# Reading a nanobody interface on a DUF1493 family protein

The target is a DUF1493 family protein from Enterobacteriaceae, and the binder is a nanobody; each chain is numbered sequentially from its first residue.

Target sequence: MNPHSRQLGPIIIYFLKTARFSEKEIALLTYDTRLFHDLDLFGDTAENILEILQREFNVDMSSFKFDKYFPTEYSQDVKHIDKLNTLLFFKFNAIARKHFLNIKEKVDGIYANYRPITLHMIEMSIREKKWADSIE

Starting nanobody, the first reference: QVQLVESGGGLVQAGGSLRLSCAASGSTYNINIMGWYRQAPGKQREVVATSTKSGITPYADSVKGRFTISRDNDKNTVDLQMNNLKPEDTADYYCRALVPIAQGLFDVYWGQGTQVTVSS

Computed backbone of the complex, before any changes:
């Protein structure tokens, strides 16, 4: 059992609190939690949260390219994801199983097109004072 | 934890209008979908309208053209403008919100409800 992979340290907790995460929300997160893929962060919300790195932690974000990690707020990618979530959690009408599976397959492909940003990457970027996209 | 507070319900004549509002408070780093449900006496709770951060706003067939949902992402509020109200719109109206916790998993929150009564 590796306790470091399961329990968040004080640097990342401070980042998450600055980004307005509650203590209950933080308790559910790990270093492997992904900003877009797990937390549904994209568009302006994602931009504002990542700005914390530059503004509050003085991280050099010059190598950061938003489109590598996140869709824009009104992109078709986000609309497909929102359509799937609406069907799962807001039952307006009966929907054919095949149509649902087609939407789900499309959404899975969308997630595969974006590089994940994990909480581990966030903490590493804070420690290095520079955006850290890769692990050696 | 997210708390949802509805307001704007009341008594209105058929053909009239009401505007419902729902405000989310508490820790709210990201609310993905907000929406309205309703429950009439003796009936199951049914979806009325939703609004996503990306601007998708599906409506129940029974309210299309009469109700308009709008959302303020900065304030985490969602409003439901109800026009041309009918007696069959009489119900308790509930706000619902989804907050992501993992891929494909959301915490679901409900408000306490606000009563709408449409007199004939």
């Amino acid at each position: 059992m590796n306790p470091h992979s399961r329990q968040l340290g004080p640097i990342i907790i401070y980042f998450l609190k600055t980004a307005r995460f509650s203590e209950k929300e933080i308790a559910l997160l790990t270093y492997d939690t992904r900003l877009f893929h797990d937390l549904d962060l994209f568009g302006d919300t994602a931009e504002n949260i990542l700005e914390i790195l530059q503004r509050e932690f003085n991280v050099d974000m010059s190598s950061f390219k938003f489109d590598k990690y996140f869709p824009t707020e009104y992109s078709q990618d986000v609309k497909h994801i929102d359509k799937l979530n609406t069907l799962l959690f807001f039952k307006f009408n009966a929907i054919a199983r095949k149509h649902f599976l087609n939407i789900k397959e499309k959404v899975d492909g969308i997630y595969a097109n974006y590089r994940p940003i994990t909480l581990h990457m966030i903490e590493m970027s804070i420690r290095e004072k520079k955006w850290a996209d890769s692990i050696e | 934890q997210v708390q949802l507070v509805e307001s704007g319900g009341g008594l209105v004549q058929a053909g009239g209008s009401l505007r419902l509002s729902c405000a989310a408070s508490g820790s709210t780093y990201n609310i993905n979908i907000m929406g309205w449900y309703r429950q009439a006496p003796g009936k199951q709770r049914e979806v009325v309208a939703t609004s996503t951060k990306s601007g998708i706003t599906p409506y129940a067939d029974s309210v299309k053209g009469r109700f308009t949902i709008s959302r303020d992402n900065d304030k985490n509020t969602v409003d439901l403008q109800m026009n041309n109200l009918k007696p069959e719109d009489t119900a308790d109206y509930y706000c619902r919100a989804l907050v992501p916790i993992a891929q494909g998993l959301f915490d679901v929150y409900w408000g306490q409800g606000t009563q709408v009564t449409v007199s004939s």

Every structure and every binding outcome described here was computed; none was measured.

## CDR1 against F21, E25 and L39

The first candidate paired Y29F in CDR1 with Q103E in CDR3. Relative to the reference, Y29F with Q103E was predicted to make the nanobody a far poorer binder of the target. In the reference, Y29 packed against target residues F21, E25, L39 and L41, while the Q103 side chain hydrogen-bonded to R34 and its backbone to D38. The model found no reliable placement for the candidate, and the old contacts do not explain why: E103 would bring negative charge near both R34 and D38, which could cut either way. The reference stayed as it was.

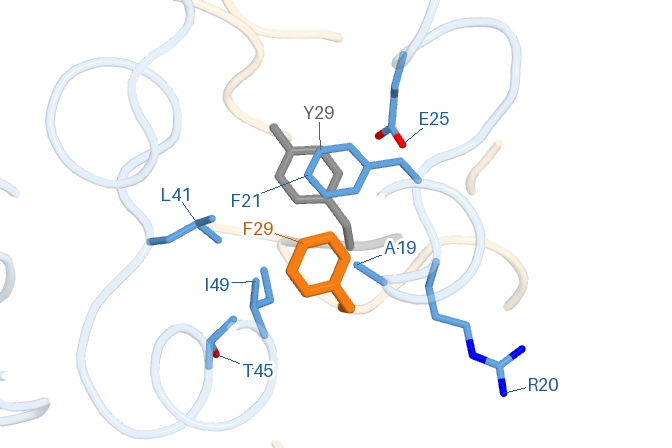
Close-up of Y29F, with the old side chain in gray, the new one in orange, and target residues A19, R20, F21, E25, L41, T45 and I49 in blue. Here and below, any dashes link polar atoms that lie close in one sampled model; only those that persist from model to model count as bonds in the text.

The next candidate combined Y29F with N30P, also in CDR1, and P100K in CDR3. Introducing Y29F, N30P and P100K gave a large predicted decline in binding. The N30 side chain had hydrogen-bonded to the backbone of L39 and D40 and packed on L41; P100 had packed on L39 and D40. No dependable pose emerged with the replacements. One likely cost is that proline has no polar side chain to replace N30's hydrogen bonds, but the three mutations cannot be separated. The starting design remained the reference.

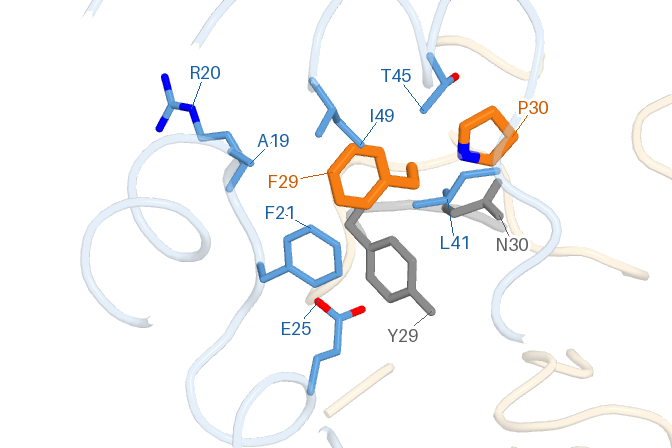
Close-up of Y29F and N30P, with target residues A19, R20, F21, E25, L41, T45 and I49.

Two neighbors at the start of CDR1 changed next: G26I and S27E. The G26I, S27E variant was predicted to lose a great deal of affinity for the target. G26 had made only slight contact with R20, whereas the S27 side chain hydrogen-bonded to R20's backbone and packed on S22. The computed complex became too uncertain to show what replaced these contacts. Two small residues had given way to larger ones, which may have been hard to fit here. Neither mutation was kept.

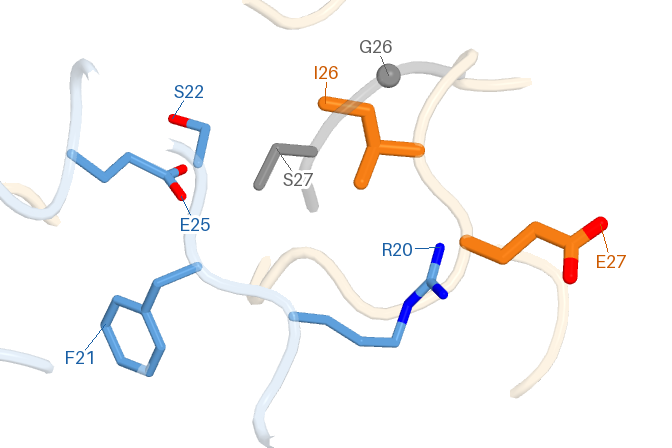
Close-up of S27E and G26I, with the variant laid onto the earlier design's pose and target residues R20, F21, S22 and E25 drawn.

Y29F then returned with a different CDR1 partner, I33P. Relative to the reference, Y29F with I33P was predicted to make the nanobody a better binder of the target. The binder shifted on the surface. F29 still packed on F21, E25 and L39, and now reached L28 and L29 instead of L41. Position 33 had packed on N85 and F90 as isoleucine; as proline it packed on N85 and F89. T28 gained side-chain hydrogen bonds to the backbone of A19 and R20, while N30 lost its bond to L39's backbone and its packing on L41. Phenylalanine probably suits this largely nonpolar patch, though the pair's separate shares are unknown. Both mutations were carried forward into a new reference.

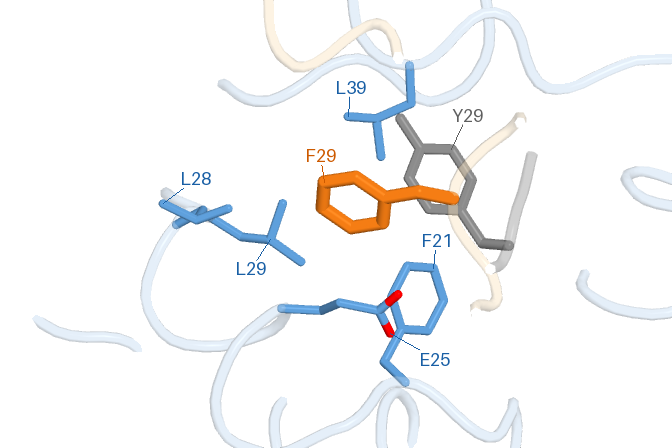
Close-up of Y29F, with the old binder laid onto the new pose and target residues F21, E25, L28, L29 and L39 drawn.

## From F89 to D82

The next candidate had a single mutation, G35T, at the end of CDR1. Introducing G35T gave a large predicted decline in binding. G35 had only grazed F89, so little direct contact was at stake, yet the model could no longer place the binder with confidence. Threonine is bulkier than glycine, and there may have been no room for it. G35 was retained.

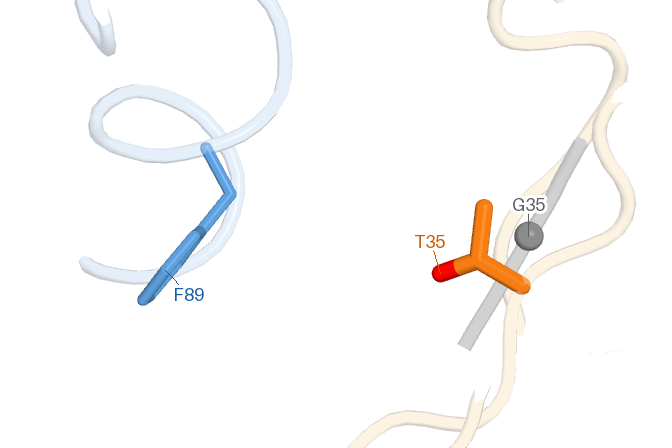
Close-up of G35T, with target residue F89.

Three mutations followed together: F29L in CDR1, with Q103S and F106Y in CDR3. The F29L, Q103S, F106Y variant was predicted to lose affinity for the target. L29 left the F21, E25 and L39 group and packed on A19, R20, T45 and I49 instead. S103 kept the backbone hydrogen bond to D38 but lost the side-chain bond to R34, probably because serine is shorter. Y106 still packed on L88 and added a hydrogen bond to N85. That gain did not offset the rest, though no single mutation can be blamed. The reference was unchanged.

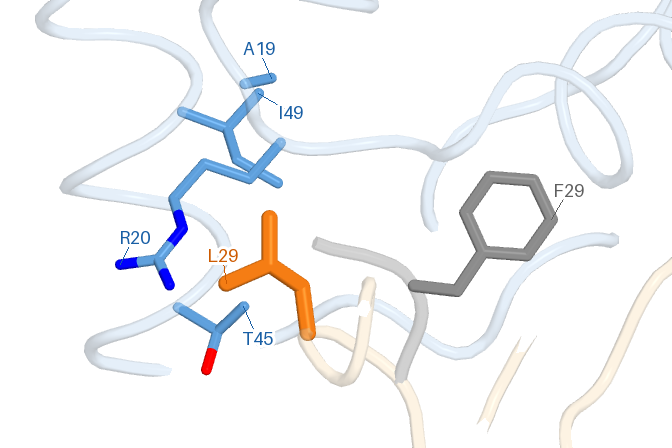
Close-up of F29L, with the old binder laid onto the new pose and target residues A19, R20, T45 and I49 drawn.

Attention moved to CDR2 with T52D, joined by I101V in CDR3. Relative to the reference, T52D with I101V was predicted to make the nanobody a far poorer binder of the target. T52 had hydrogen-bonded to D82 and packed on it; I101 had only brushed D38 and L39. The candidate's binding mode could not be resolved. The likelier culprit is T52D, which would set a negative charge near the negative D82, but it was not tested alone. T52 and I101 stayed.

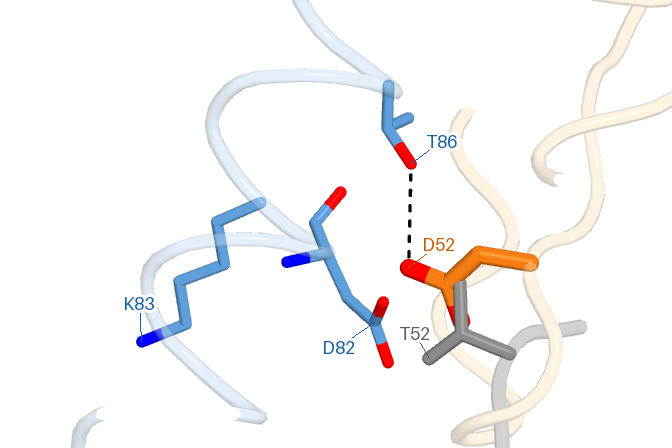
Close-up of T52D, with target residues D82, K83 and T86.

## D40, E25 and the loops around them

The next candidate carried N30P, P100K and F106R. Introducing the three gave a predicted improvement in binding. N30 had hydrogen-bonded to D40's backbone and packed on D40; P30 packed on L41 instead. K100 gained far more than P100 had offered: a salt bridge with D40, hydrogen bonds to Y111 and to the backbone of H37, and packing on D38 and D40. R106 kept the packing on L88 that F106 had made. Nearby, T28's side chain and F29's backbone each gained a hydrogen bond to E25. A positive lysine beside acidic D38 and D40 is the most plausible source of the gain, though the mutations arrived together. N30P and P100K had failed earlier with Y29F, in a design that lacked P33 and R106. All three mutations joined the reference.

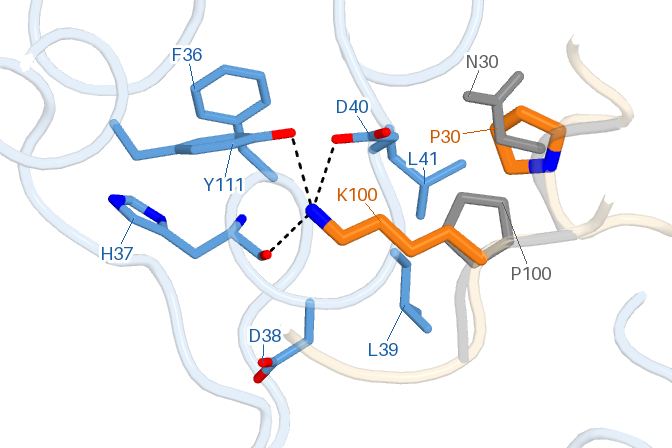
Close-up of P100K and N30P, with target residues F36, H37, D38, L39, D40, L41 and Y111.

F29Y and P33I then restored the starting residues at two CDR1 positions. The F29Y, P33I variant was predicted to lose a great deal of affinity for the target. The binder took up a different pose. F29 had packed on F21, E25, L29 and L39, with a backbone hydrogen bond to E25; Y29 packed on F89 instead. P33 had packed on N85 and F89, but I33 made only slight contact with the target's L28, L29, T33 and L39. Tyrosine's added polarity may suit the old F29 site less well, although the shift in pose blurs any such reading. F29 and P33 were kept.

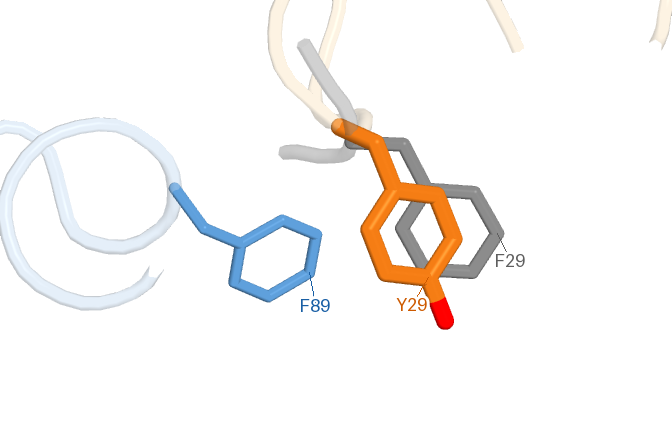
Close-up of F29Y, with the old binder laid onto the new pose and target residue F89 drawn.

Two CDR1 prolines were replaced next, by P30R and P33I. Relative to the reference, P30R with P33I was predicted to make the nanobody a far poorer binder of the target. The packing of P30 on L41 and of P33 on N85 and F89 could not be followed further, since the model gave no trustworthy arrangement. Arginine's charge gains nothing obvious from nonpolar L41, but the pair leaves the cause open. Both prolines remained.

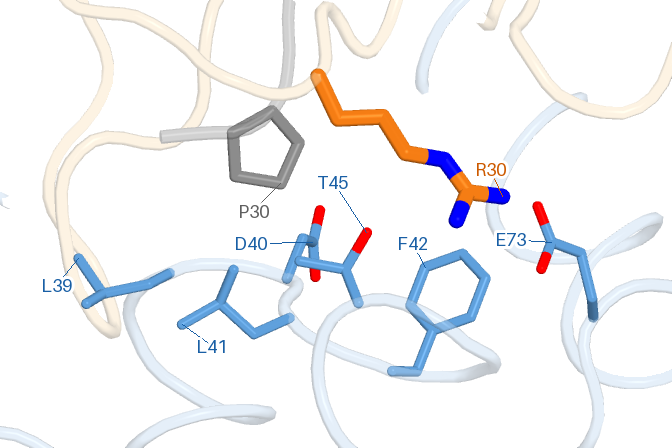
Close-up of P30R, with the variant laid onto the earlier design's pose and target residues L39, D40, L41, F42, T45 and E73 drawn.

P33M tested position 33 by itself. Introducing P33M gave a large predicted decline in binding. Methionine is also nonpolar, so losing the confident pose cannot be put down to polarity; its longer, more flexible side chain may fit less well beside N85 and F89. P33 stayed in the reference.

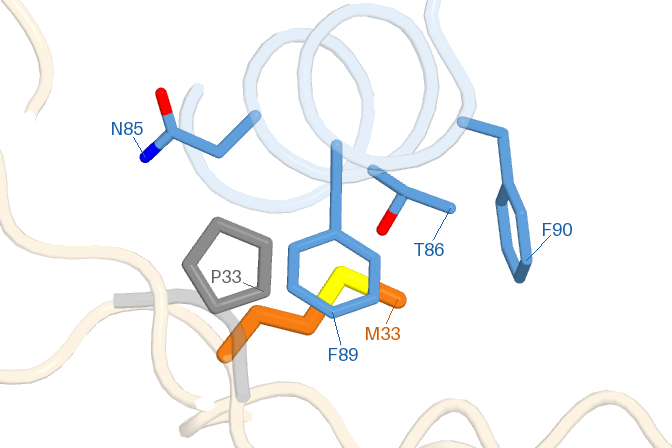
Close-up of P33M, with target residues N85, T86, F89 and F90.

P30R came back with a new partner, R106K in CDR3. The P30R, R106K variant was predicted to lose a great deal of affinity for the target. On contacts alone this is surprising: R30 formed a salt bridge with E25 and packed on F21 and L41, and K106 still packed on L88. However, S27 lost its hydrogen bond to E25, and T28 lost its bond to R20's backbone and its packing on F21. R30 may have gained E25 at its neighbors' expense, but that hardly accounts for so large a drop. The reference held.

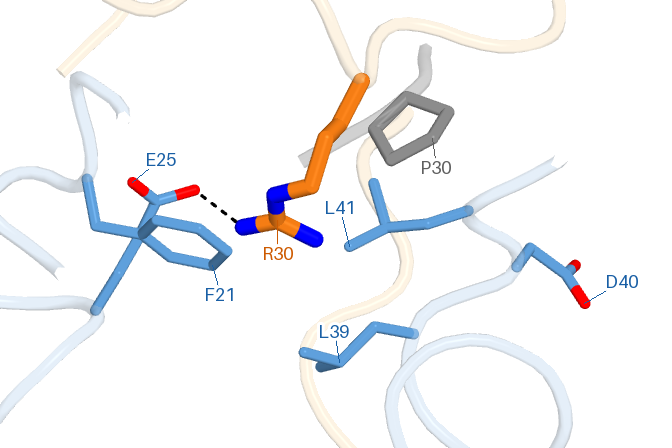
Close-up of P30R, with target residues F21, E25, L39, D40 and L41.

## CDR3 at R34 and D38, and CDR1 beside F89

Q103E now appeared alone. Relative to the reference, Q103E was predicted to make the nanobody a better binder of the target. Q103 had hydrogen-bonded to R34; E103 formed a salt bridge with it and kept the backbone hydrogen bond to D38. The new charge also lay close to negatively charged D38, an apparent drawback. Pairing opposite charges at R34 probably outweighed it. T50 also gained packing on T86. Q103E was carried forward.

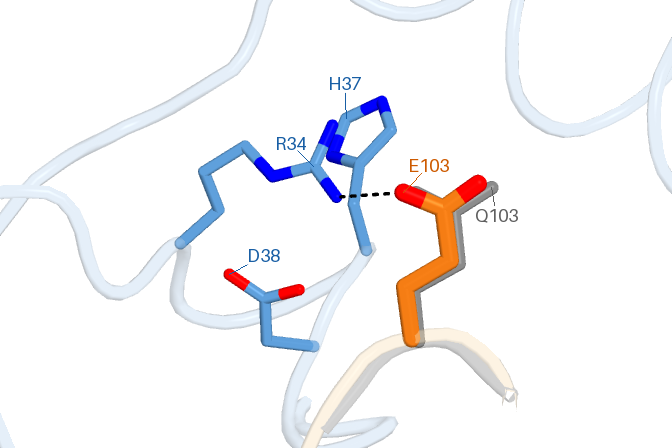
Close-up of Q103E, with target residues R34, H37 and D38.

The following candidate placed histidine at two sites, S27H in CDR1 and K100H in CDR3. Introducing S27H and K100H gave a large predicted decline in binding. S27 had hydrogen-bonded to E25, and K100 had held its salt bridge with D40 along with contacts to H37, D38 and Y111. No convincing pose was left to show what survived. Histidine is mostly uncharged at neutral pH, so it may be a weak substitute for lysine beside D40, though S27H could also have contributed. S27 and K100 were retained.

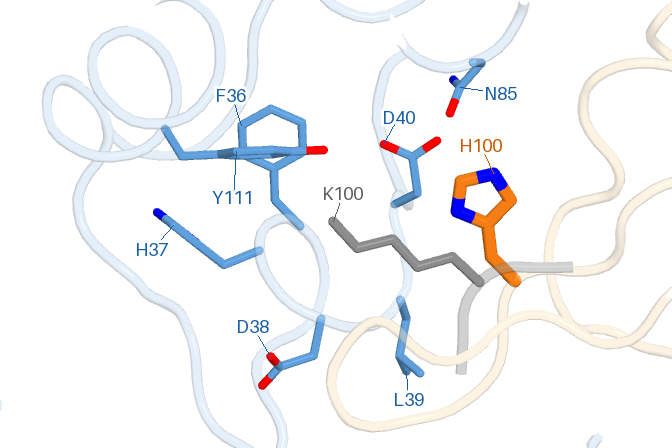
Close-up of K100H, with target residues F36, H37, D38, L39, D40, N85 and Y111.

M34Y changed one residue at the end of CDR1. The M34Y variant was predicted to lose a great deal of affinity for the target. The binder's M34 had touched F89 only lightly, and so did Y34; K53 even gained packing on F42. These contacts do not explain the loss. M34 was kept.

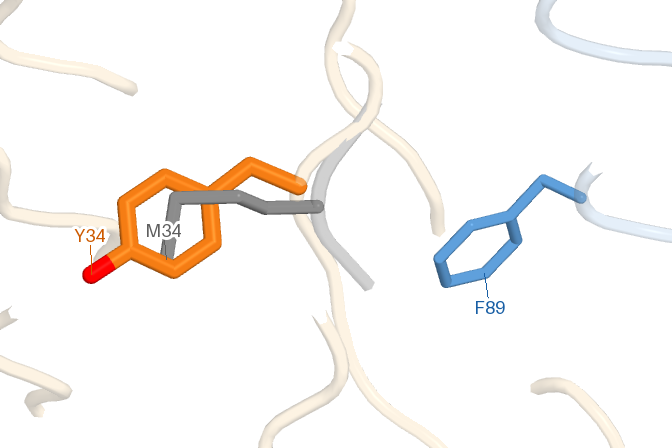
Close-up of M34Y, with target residue F89.

The overall best was therefore the Q103E candidate, which carries Y29F, N30P, I33P, P100K, Q103E and F106R and was predicted to bind far better than the starting design.

Best design: QVQLVESGGGLVQAGGSLRLSCAASGSTFPINPMGWYRQAPGKQREVVATSTKSGITPYADSVKGRFTISRDNDKNTVDLQMNNLKPEDTADYYCRALVKIAEGLRDVYWGQGTQVTVSS

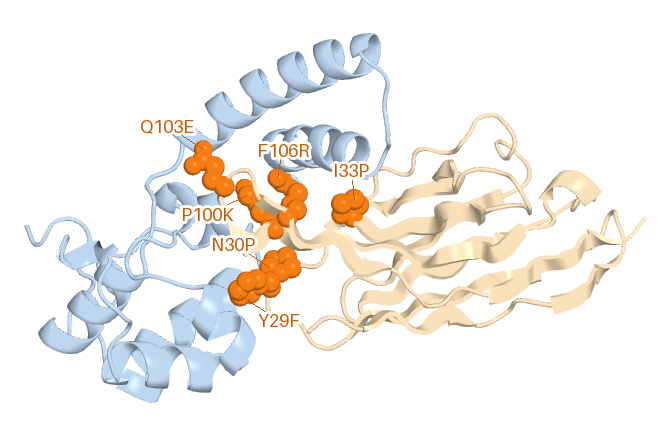
The whole final complex, with the target in pale blue, the binder in pale orange, and the side chains that differ from the start as orange spheres.

## What this target wants from a binder

The predictions favor a nonpolar CDR1 held in place by polar neighbors. Position 29 favors phenylalanine against F21, L29 and L39, but it helped only once P33 was present. Position 33 favors proline: methionine alone failed, and isoleucine failed in both pairs that brought it back. Proline also looks preferable at 30, where arginine failed twice, each time in company. Small, polar S27 and T28 suit E25.

In CDR3, the clearest lesson is glutamate at 103 facing R34, since that gain was isolated in the improved design; the same mutation had failed beside Y29F in the starting one. Lysine at 100 fits acidic D38 and D40, though it was never tested alone. Position 106 needs a side chain that packs on L88, but that contact is not enough by itself, because candidates with tyrosine or lysine there kept it and still fell short.

In CDR2, T52 and S54 hydrogen-bond to D82, so negative charge there is best avoided. Around F89 and F90, the predictions favor keeping the nonpolar packing of V47 and L98 and the side-chain hydrogen bonds of Y37 and R96 to F89's backbone, none of which was varied. They also favor leaving M34 and G35 alone: each was changed singly, at a large predicted cost, despite barely touching the target.